Side-chain swaps in a nanobody designed against OsmC

The nanobody covered a patch of the bacterial organic hydroperoxide resistance protein OsmC where strand residues, including a leucine, a proline, a glutamine and a phenylalanine, lay beside loops bearing both charged and nonpolar side chains. Binding was never measured; all structures and effects described here were computed.

Target sequence: MKALYTTTAQTHGGRNGHVETTDGLLKLDLAMPKELGGQGGATNPEQLFAAGYAACFESAIRHIARLQKIPLKDVSITSEVSLYPTPEQGFKLGVKLQAHIKGLEQAQADSLVAKAHEVCPYSNAVRGNIDVQLQVDVAS

Starting nanobody: QVQLQESGGGLVQPGGSLRLSCAASGSITTLMYTGWYRQPPGKQREWVATIYNQGGTMYADSVKGRFAISRDNAKNTVYLQMNDLKPEDTAVYYCNAVKDFEPSWGQGTQVTVSS

Structure prediction before any mutation:
Amino acid sequence: MKALYTTTAQTHGGRNGHVETTDGLLKLDLAMPKELGGQGGATNPEQLFAAGYAACFESAIRHIARLQKIPLKDVSITSEVSLYPTPEQGFKLGVKLQAHIKGLEQAQADSLVAKAHEVCPYSNAVRGNIDVQLQVDVAS
Amino acid sequence: QVQLQESGGGLVQPGGSLRLSCAASGSITTLMYTGWYRQPPGKQREWVATIYNQGGTMYADSVKGRFAISRDNAKNTVYLQMNDLKPEDTAVYYCNAVKDFEPSWGQGTQVTVSS
Repeated sequence: MKALYTTTAQTHGGRNGHVETTDGLLKLDLAMPKELGGQGGATNPEQLFAAGYAACFESAIRHIARLQKIPLKDVSITSEVSLYPTPEQGFKLGVKLQAHIKGLEQAQADSLVAKAHEVCPYSNAVRGNIDVQLQVDVAS
Repeated sequence: QVQLQESGGGLVQPGGSLRLSCAASGSITTLMYTGWYRQPPGKQREWVATIYNQGGTMYADSVKGRFAISRDNAKNTVYLQMNDLKPEDTAVYYCNAVKDFEPSWGQGTQVTVSS
């Protein structure tokens, strides 16, 4: 199988440094958050993961809705990413995804979100490793 | 790298109490978390307790309700209050701190619980 798309990012200076894609479309300073003893005031790998996952998961929902001809009015995603230490002196992530859906009944929205979780690239990347919590909120 | 020095270990009878101290070379407000591990005789080092940068605490099941981790930011010191000590608590106790994802360890202090 050939890759459909490949992108490259480079970092310098660790968690108080800089990250940039080689095409220049993403250029961000990094800082340790205040909650981890840093100065804050810039982004971090956990925020980048949360933003990427939210964007990707929304796309997966819209994709499944299109394939199944579901009349989705609107969707937005809130992604919560948590950092945990491990007893082995390592670190791991936790993830909660909240889908805010308009125009569907709860049961249909639940099914749509579950199906999106099966096909989303971020979900596939972490499956079997992270217990991703899903929450579905429906509005008119 | 953070330098850590433990103190407060010693010999105590079962049911007794000890308070361990861990003095850090710099501000403990810059640490992601600090904590305590212990190494019983002939066994692997095991996690005991953690205090996070924002003040939350966690404990190993074997010490819950008997041990309390705390800190004094002004003194750059982390404490482990050990109550109702049991012979199985006998170990070398190590202070640990993580700054910028890099761990540092103290040299350890011996705690012996024996009659």

Residues were numbered sequentially along each chain, not by an antibody scheme. Every swap was made in the binder, starting from the best design so far, the incumbent.

In step 1, Thr30 to Ser with Phe101 to Tyr left the predicted hold on the target looser than that of the starting design. Thr30 in CDR1 had only grazed target Leu36 and Gly37, whereas Phe101 in CDR3 had nestled among target Arg15, Met32, Leu83 and Phe91. The variant could not be placed reliably, and the loss could not be assigned to either swap.

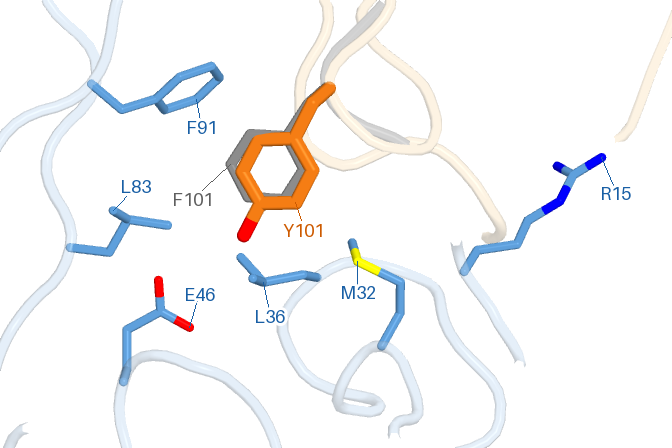
Phe101 to Tyr near target Arg15, Met32, Leu83 and Phe91, with the old side chain gray, the new one orange and target residues blue. Only one of the repeated predictions is pictured each time, with dashes for its possible hydrogen bonds; the text counts only contacts that most of the models share.

Step 2, Met32 to Phe in CDR1, greatly weakened predicted binding. The binder's methionine had rested against target Met32, Leu36 and Phe91, and no dependable pose emerged with phenylalanine. A flexible chain may fit this nonpolar site where a rigid ring cannot.

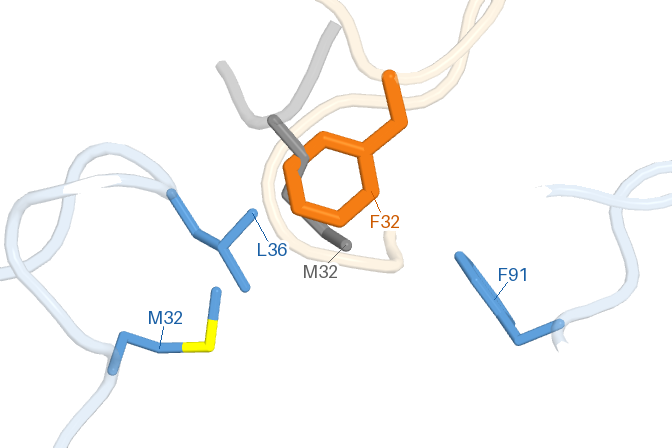
Binder Met32 to Phe beside target Met32, Leu36 and Phe91.

Step 3 tested Asn53 to His with Asn96 to Tyr, which hurt modelled binding. In CDR2, Asn53 had lain against target Glu35; histidine also reached Leu36 and Gly37 and hydrogen-bonded to the backbone of Lys34. In CDR3, Tyr96 lost the faint touch of Asn96 on target Gln89. The added contacts did not explain the decline.

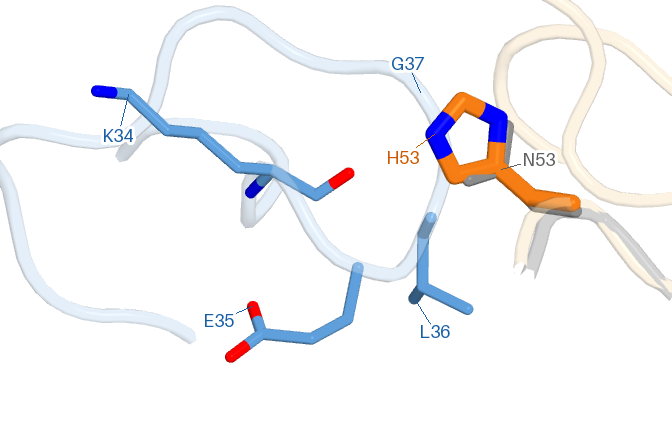
Asn53 to His beside target Lys34, Glu35, Leu36 and Gly37.

For the binder carrying Asp100 to Glu in step 4, predicted association was about on par with the incumbent. The longer CDR3 side chain turned a glancing contact with target Met32 into a firmer one, and binder Asn53 reached target Leu36. These gains apparently mattered little, and the starting design stayed.

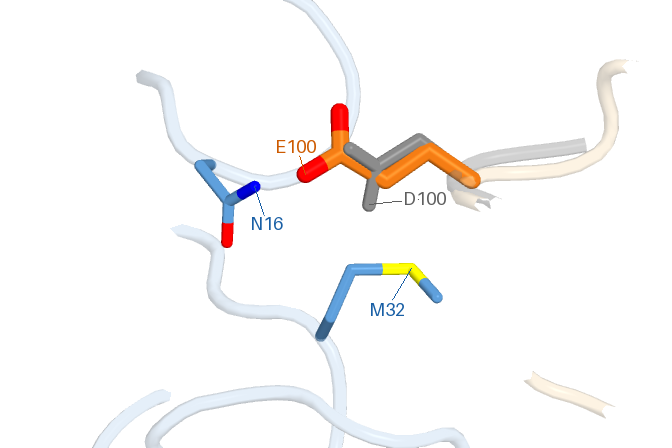
Asp100 to Glu near target Asn16 and Met32.

After Tyr52 to Leu in step 5, computed binding improved. This CDR2 tyrosine had leaned on target Pro85, while leucine made no lasting contact, but binder Trp47 in the framework now met target Pro87. Removing the bulky ring may have let the framework settle closer. This design became the incumbent.

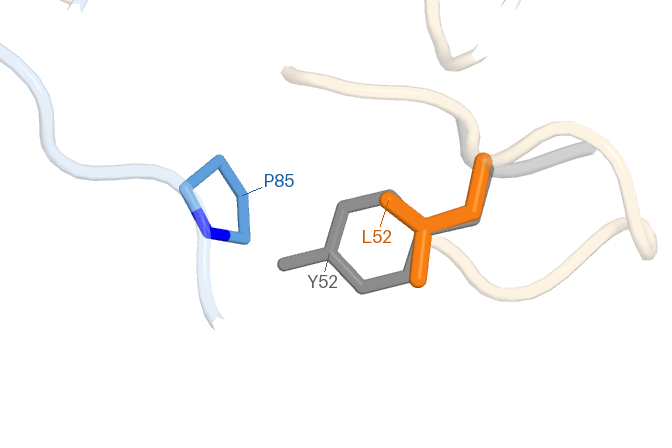
Tyr52 to Leu near target Pro85.

In step 6, the affinity predicted for Thr30 to Gly with Phe101 to Gly trailed far behind the incumbent's. The pair removed a marginal side chain and the ring that had bridged target Arg15, Met32, Leu83 and Phe91, and the pose became uncertain. The ring was the likelier loss, although it was not removed alone.

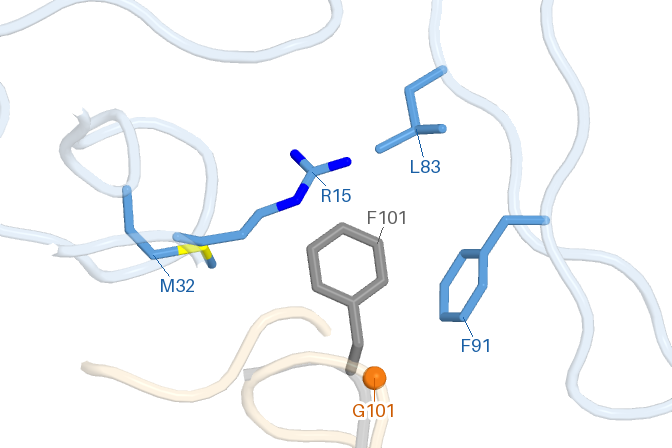
Phe101 to Gly, laid onto the earlier design's pose, with target Arg15, Met32, Leu83 and Phe91.

Step 7, Leu31 to Pro in CDR1, left the modelled hold much looser. Leucine had brushed target Leu36 and Gly37, and proline brushed only Leu36. Binder Tyr37 in the framework also lost its hydrogen bond to target Gln89, suggesting that proline's constrained backbone disturbed how the whole binder sat.

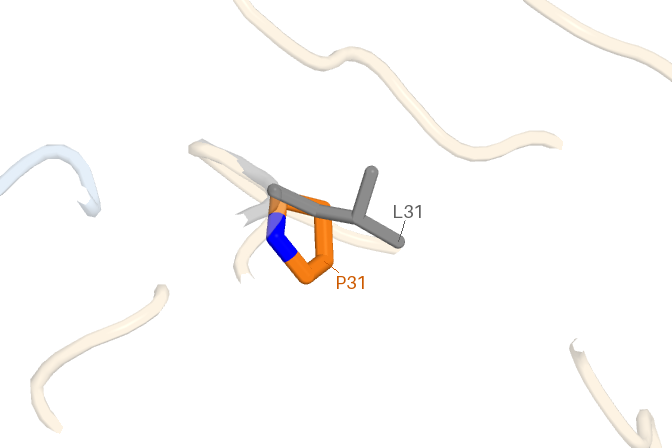
Leu31 to Pro, with no target residue close enough to be drawn.

Step 8, Thr29 to Ile with Tyr33 to Asn, both in CDR1, sharply weakened predicted binding. Thr29 had scarcely reached target Gly37, but Tyr33 in the incumbent had covered target Pro85 and Phe91. No trustworthy pose was found. A small amide would be a poor partner for those nonpolar rings, though either swap could have contributed.

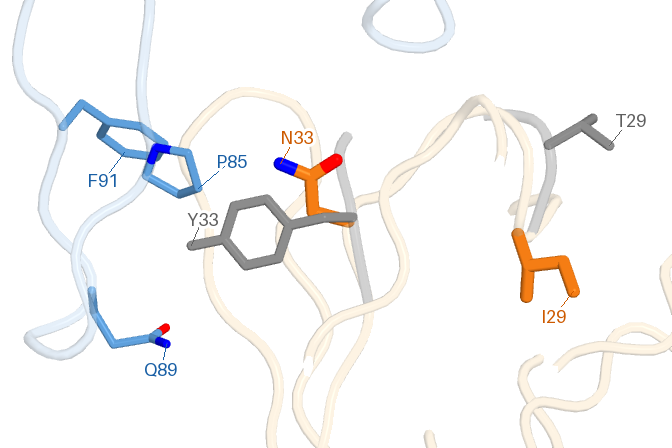
Tyr33 to Asn and Thr29 to Ile, laid onto the earlier design's pose, with target Pro85, Gln89 and Phe91.

Step 9 tested Leu31 to Trp with Val98 to Glu, which badly hurt computed binding. Tryptophan only skimmed target Leu36 and Gly37, as leucine had. In CDR3, Val98 had lightly touched target Gln89 and Phe91, whereas glutamate pressed against Phe91, plausibly an unfavorable place for a charge. Binder Tyr37 and Asn96 both lost hydrogen bonds to target Gln89.

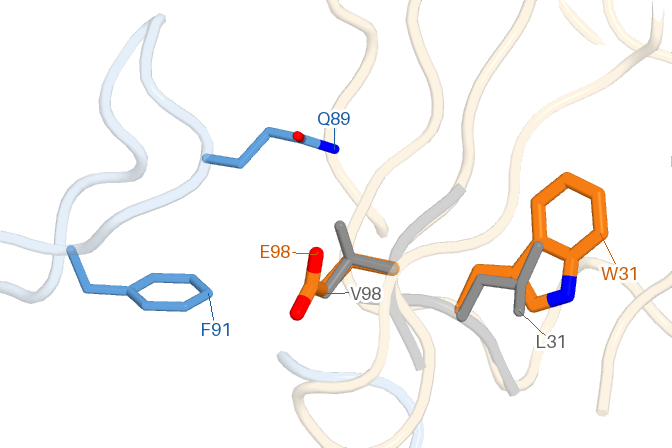
Leu31 to Trp and Val98 to Glu, with target Gln89 and Phe91.

For the binder carrying only Phe101 to Tyr in step 10, predicted association was disfavored relative to the incumbent. Tyrosine kept the phenylalanine's contacts with target Arg15, Met32, Leu83 and Phe91 and added a hydrogen bond to Arg15. That bond may not have repaid the cost of placing a hydroxyl in a largely nonpolar site.

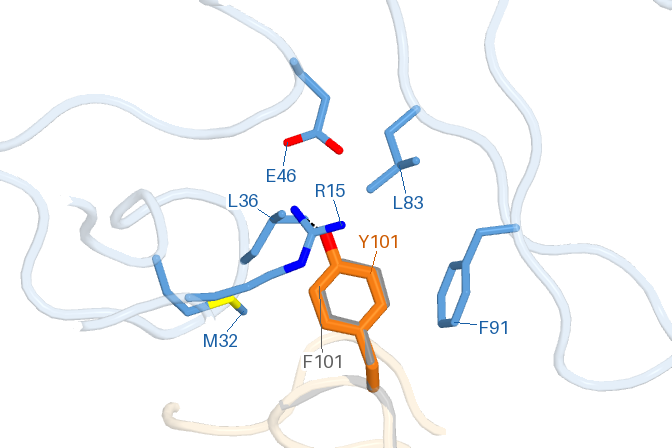
Phe101 to Tyr among target Arg15, Met32, Leu83 and Phe91.

After Tyr33 to Leu with Asn96 to Tyr in step 11, modelled binding improved. Leu33 retained the contact with target Pro85 but gave up Phe91, and Tyr96 lay against target Gln89, to which asparagine had been hydrogen-bonded. Tyr96 had made no stable contact in step 3, so its fit perhaps depended on the leucines at 33 and 52. Neither swap could be credited alone, and both were carried into the new incumbent.

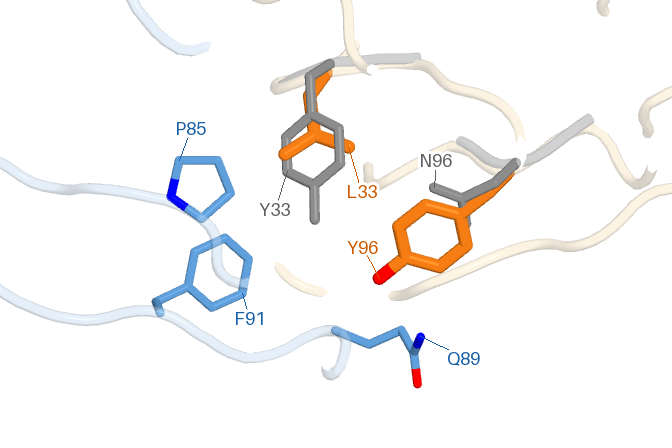
Tyr33 to Leu and Asn96 to Tyr, with target Pro85, Gln89 and Phe91.

In step 12, the affinity expected from Leu33 to Tyr with Gln54 to Gly fell below the incumbent's. The restored tyrosine added target Phe91 to its contact with Pro85. In CDR2, however, glycine gave up the glutamine's contact with target Glu35, and binder Asn53 slipped off target Leu36. The cost could have come from either position.

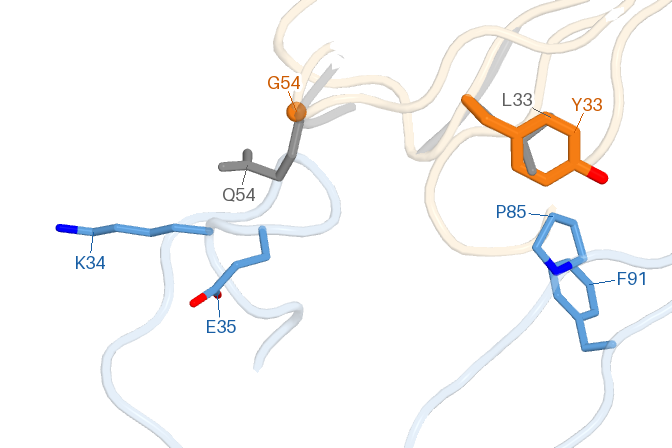
Leu33 to Tyr and Gln54 to Gly, with target Lys34, Glu35, Pro85 and Phe91.

Step 13, Leu31 to Pro in the newer incumbent, left the predicted grip far looser. Leucine had again only brushed target Leu36 and Gly37, yet with proline the binder could not be positioned with confidence. As in step 7, this suggested an effect on loop shape next to binder Met32.

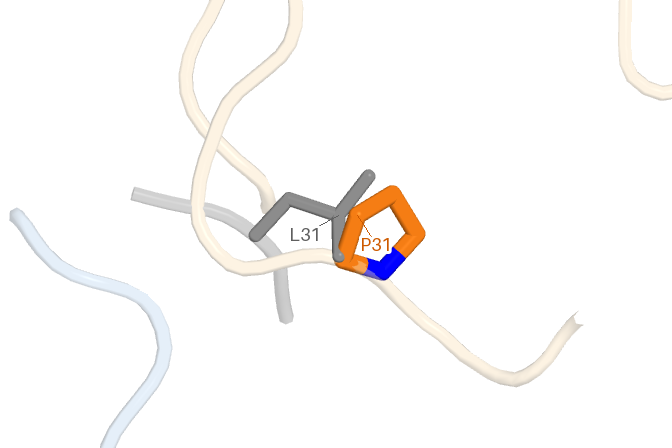
Leu31 to Pro, with no target residue within drawing range.

Step 14, Tyr96 to Asp with Asp100 to Ile, greatly weakened computed binding. Tyr96 had rested on target Gln89, while Asp100 had only skirted target Asn16 and Met32. The variant had no reliable pose. Trading the ring for a short, charged group was a plausible cause, but was not tested separately.

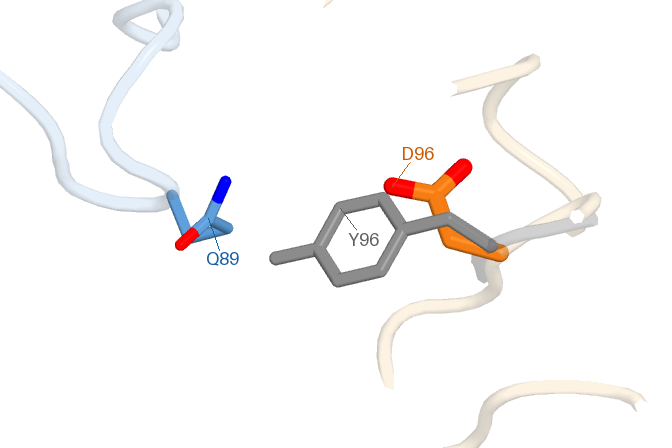
Tyr96 to Asp, laid onto the earlier design's pose, beside target Gln89.

Step 15 tested Thr30 to Tyr with Asp100 to Phe, which hurt predicted binding. Tyr30 stayed as loosely in touch with target Leu36 and Gly37 as threonine had been. Phe100 sat more firmly on target Met32 than aspartate had, without the slight contact with Asn16. These contacts offered no clear reason for the decline.

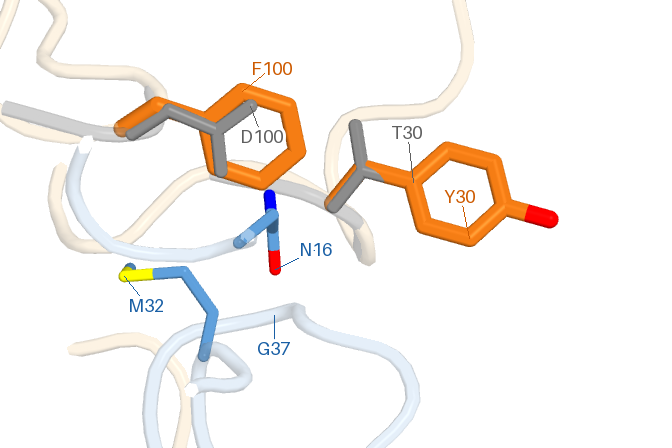
Asp100 to Phe and Thr30 to Tyr, with target Asn16, Met32 and Gly37.

For the binder carrying Leu33 to Asn in step 16, modelled association was strongly disfavored relative to the incumbent. Leucine had sat snugly on target Pro85, which asparagine hardly reached, and binder Asn53 lost target Leu36. Because the two side chains are similar in size, the result suggested that this position needed nonpolar surface, which both leucine and tyrosine supplied.

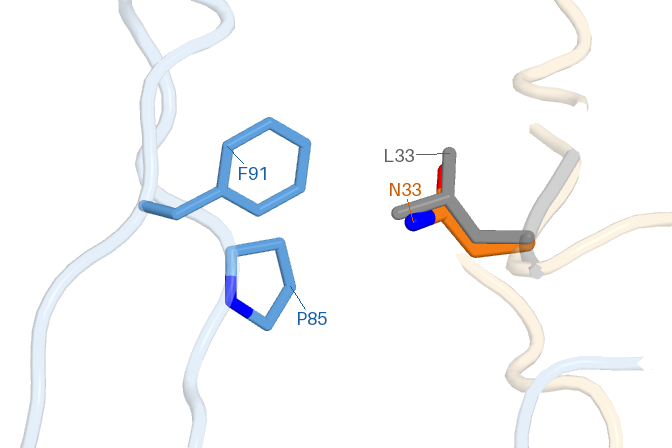
Leu33 to Asn near target Pro85 and Phe91.

After Asp100 to Glu in step 17, predicted binding was essentially unchanged. Glutamate hydrogen-bonded to target Asn16, where aspartate had only grazed Asn16 and Met32. A bond at the edge of the site may be worth little when water competes for it, and the incumbent was retained.

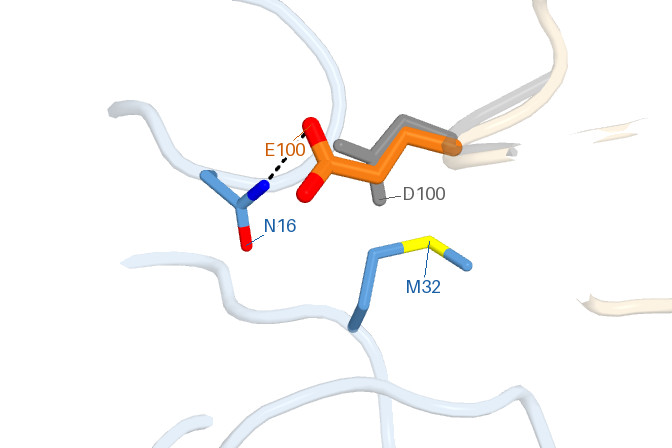
Asp100 to Glu beside target Asn16 and Met32.

The best design overall was that of step 11, carrying Tyr33 to Leu, Tyr52 to Leu and Asn96 to Tyr. It was predicted to bind far better than the starting nanobody, through a confidently modelled interface.

Final nanobody: QVQLQESGGGLVQPGGSLRLSCAASGSITTLMLTGWYRQPPGKQREWVATILNQGGTMYADSVKGRFAISRDNAKNTVYLQMNDLKPEDTAVYYCYAVKDFEPSWGQGTQVTVSS

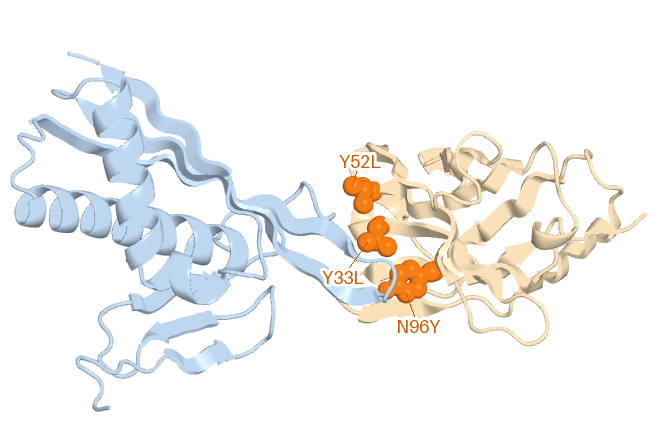
The final complex, with the target pale blue, the binder pale orange and side chains that differ from the start as orange spheres.

Overall, the predictions favored a binder that covered the target's nonpolar residues with well-fitting side chains: phenylalanine at 101 against target Arg15, Met32, Leu83 and Phe91, methionine at 32 against target Met32, Leu36 and Phe91, and leucine at 33 on target Pro85, which binder Met58 also touched. Leucine was preferred to tyrosine at 52, and tyrosine at 96 was favored together with Leu33. Binder Tyr37 hydrogen-bonded to target Gln89 and the backbone of Pro87, supported by binder Trp47 on Pro87 and Trp105 on Gln89, although these framework positions were never varied. Binder Asn53 and Gln54 lined the target loop at Glu35, and position 100 accepted either acidic residue.

The predictions disfavored proline at binder position 31, phenylalanine at 32, asparagine at 33 and tyrosine at 101. Glycine at 54 or 101, acids at 96 or 98 and nonpolar residues at 100 also fared poorly, but only in paired swaps. An added hydrogen bond was not in itself enough to improve predicted binding.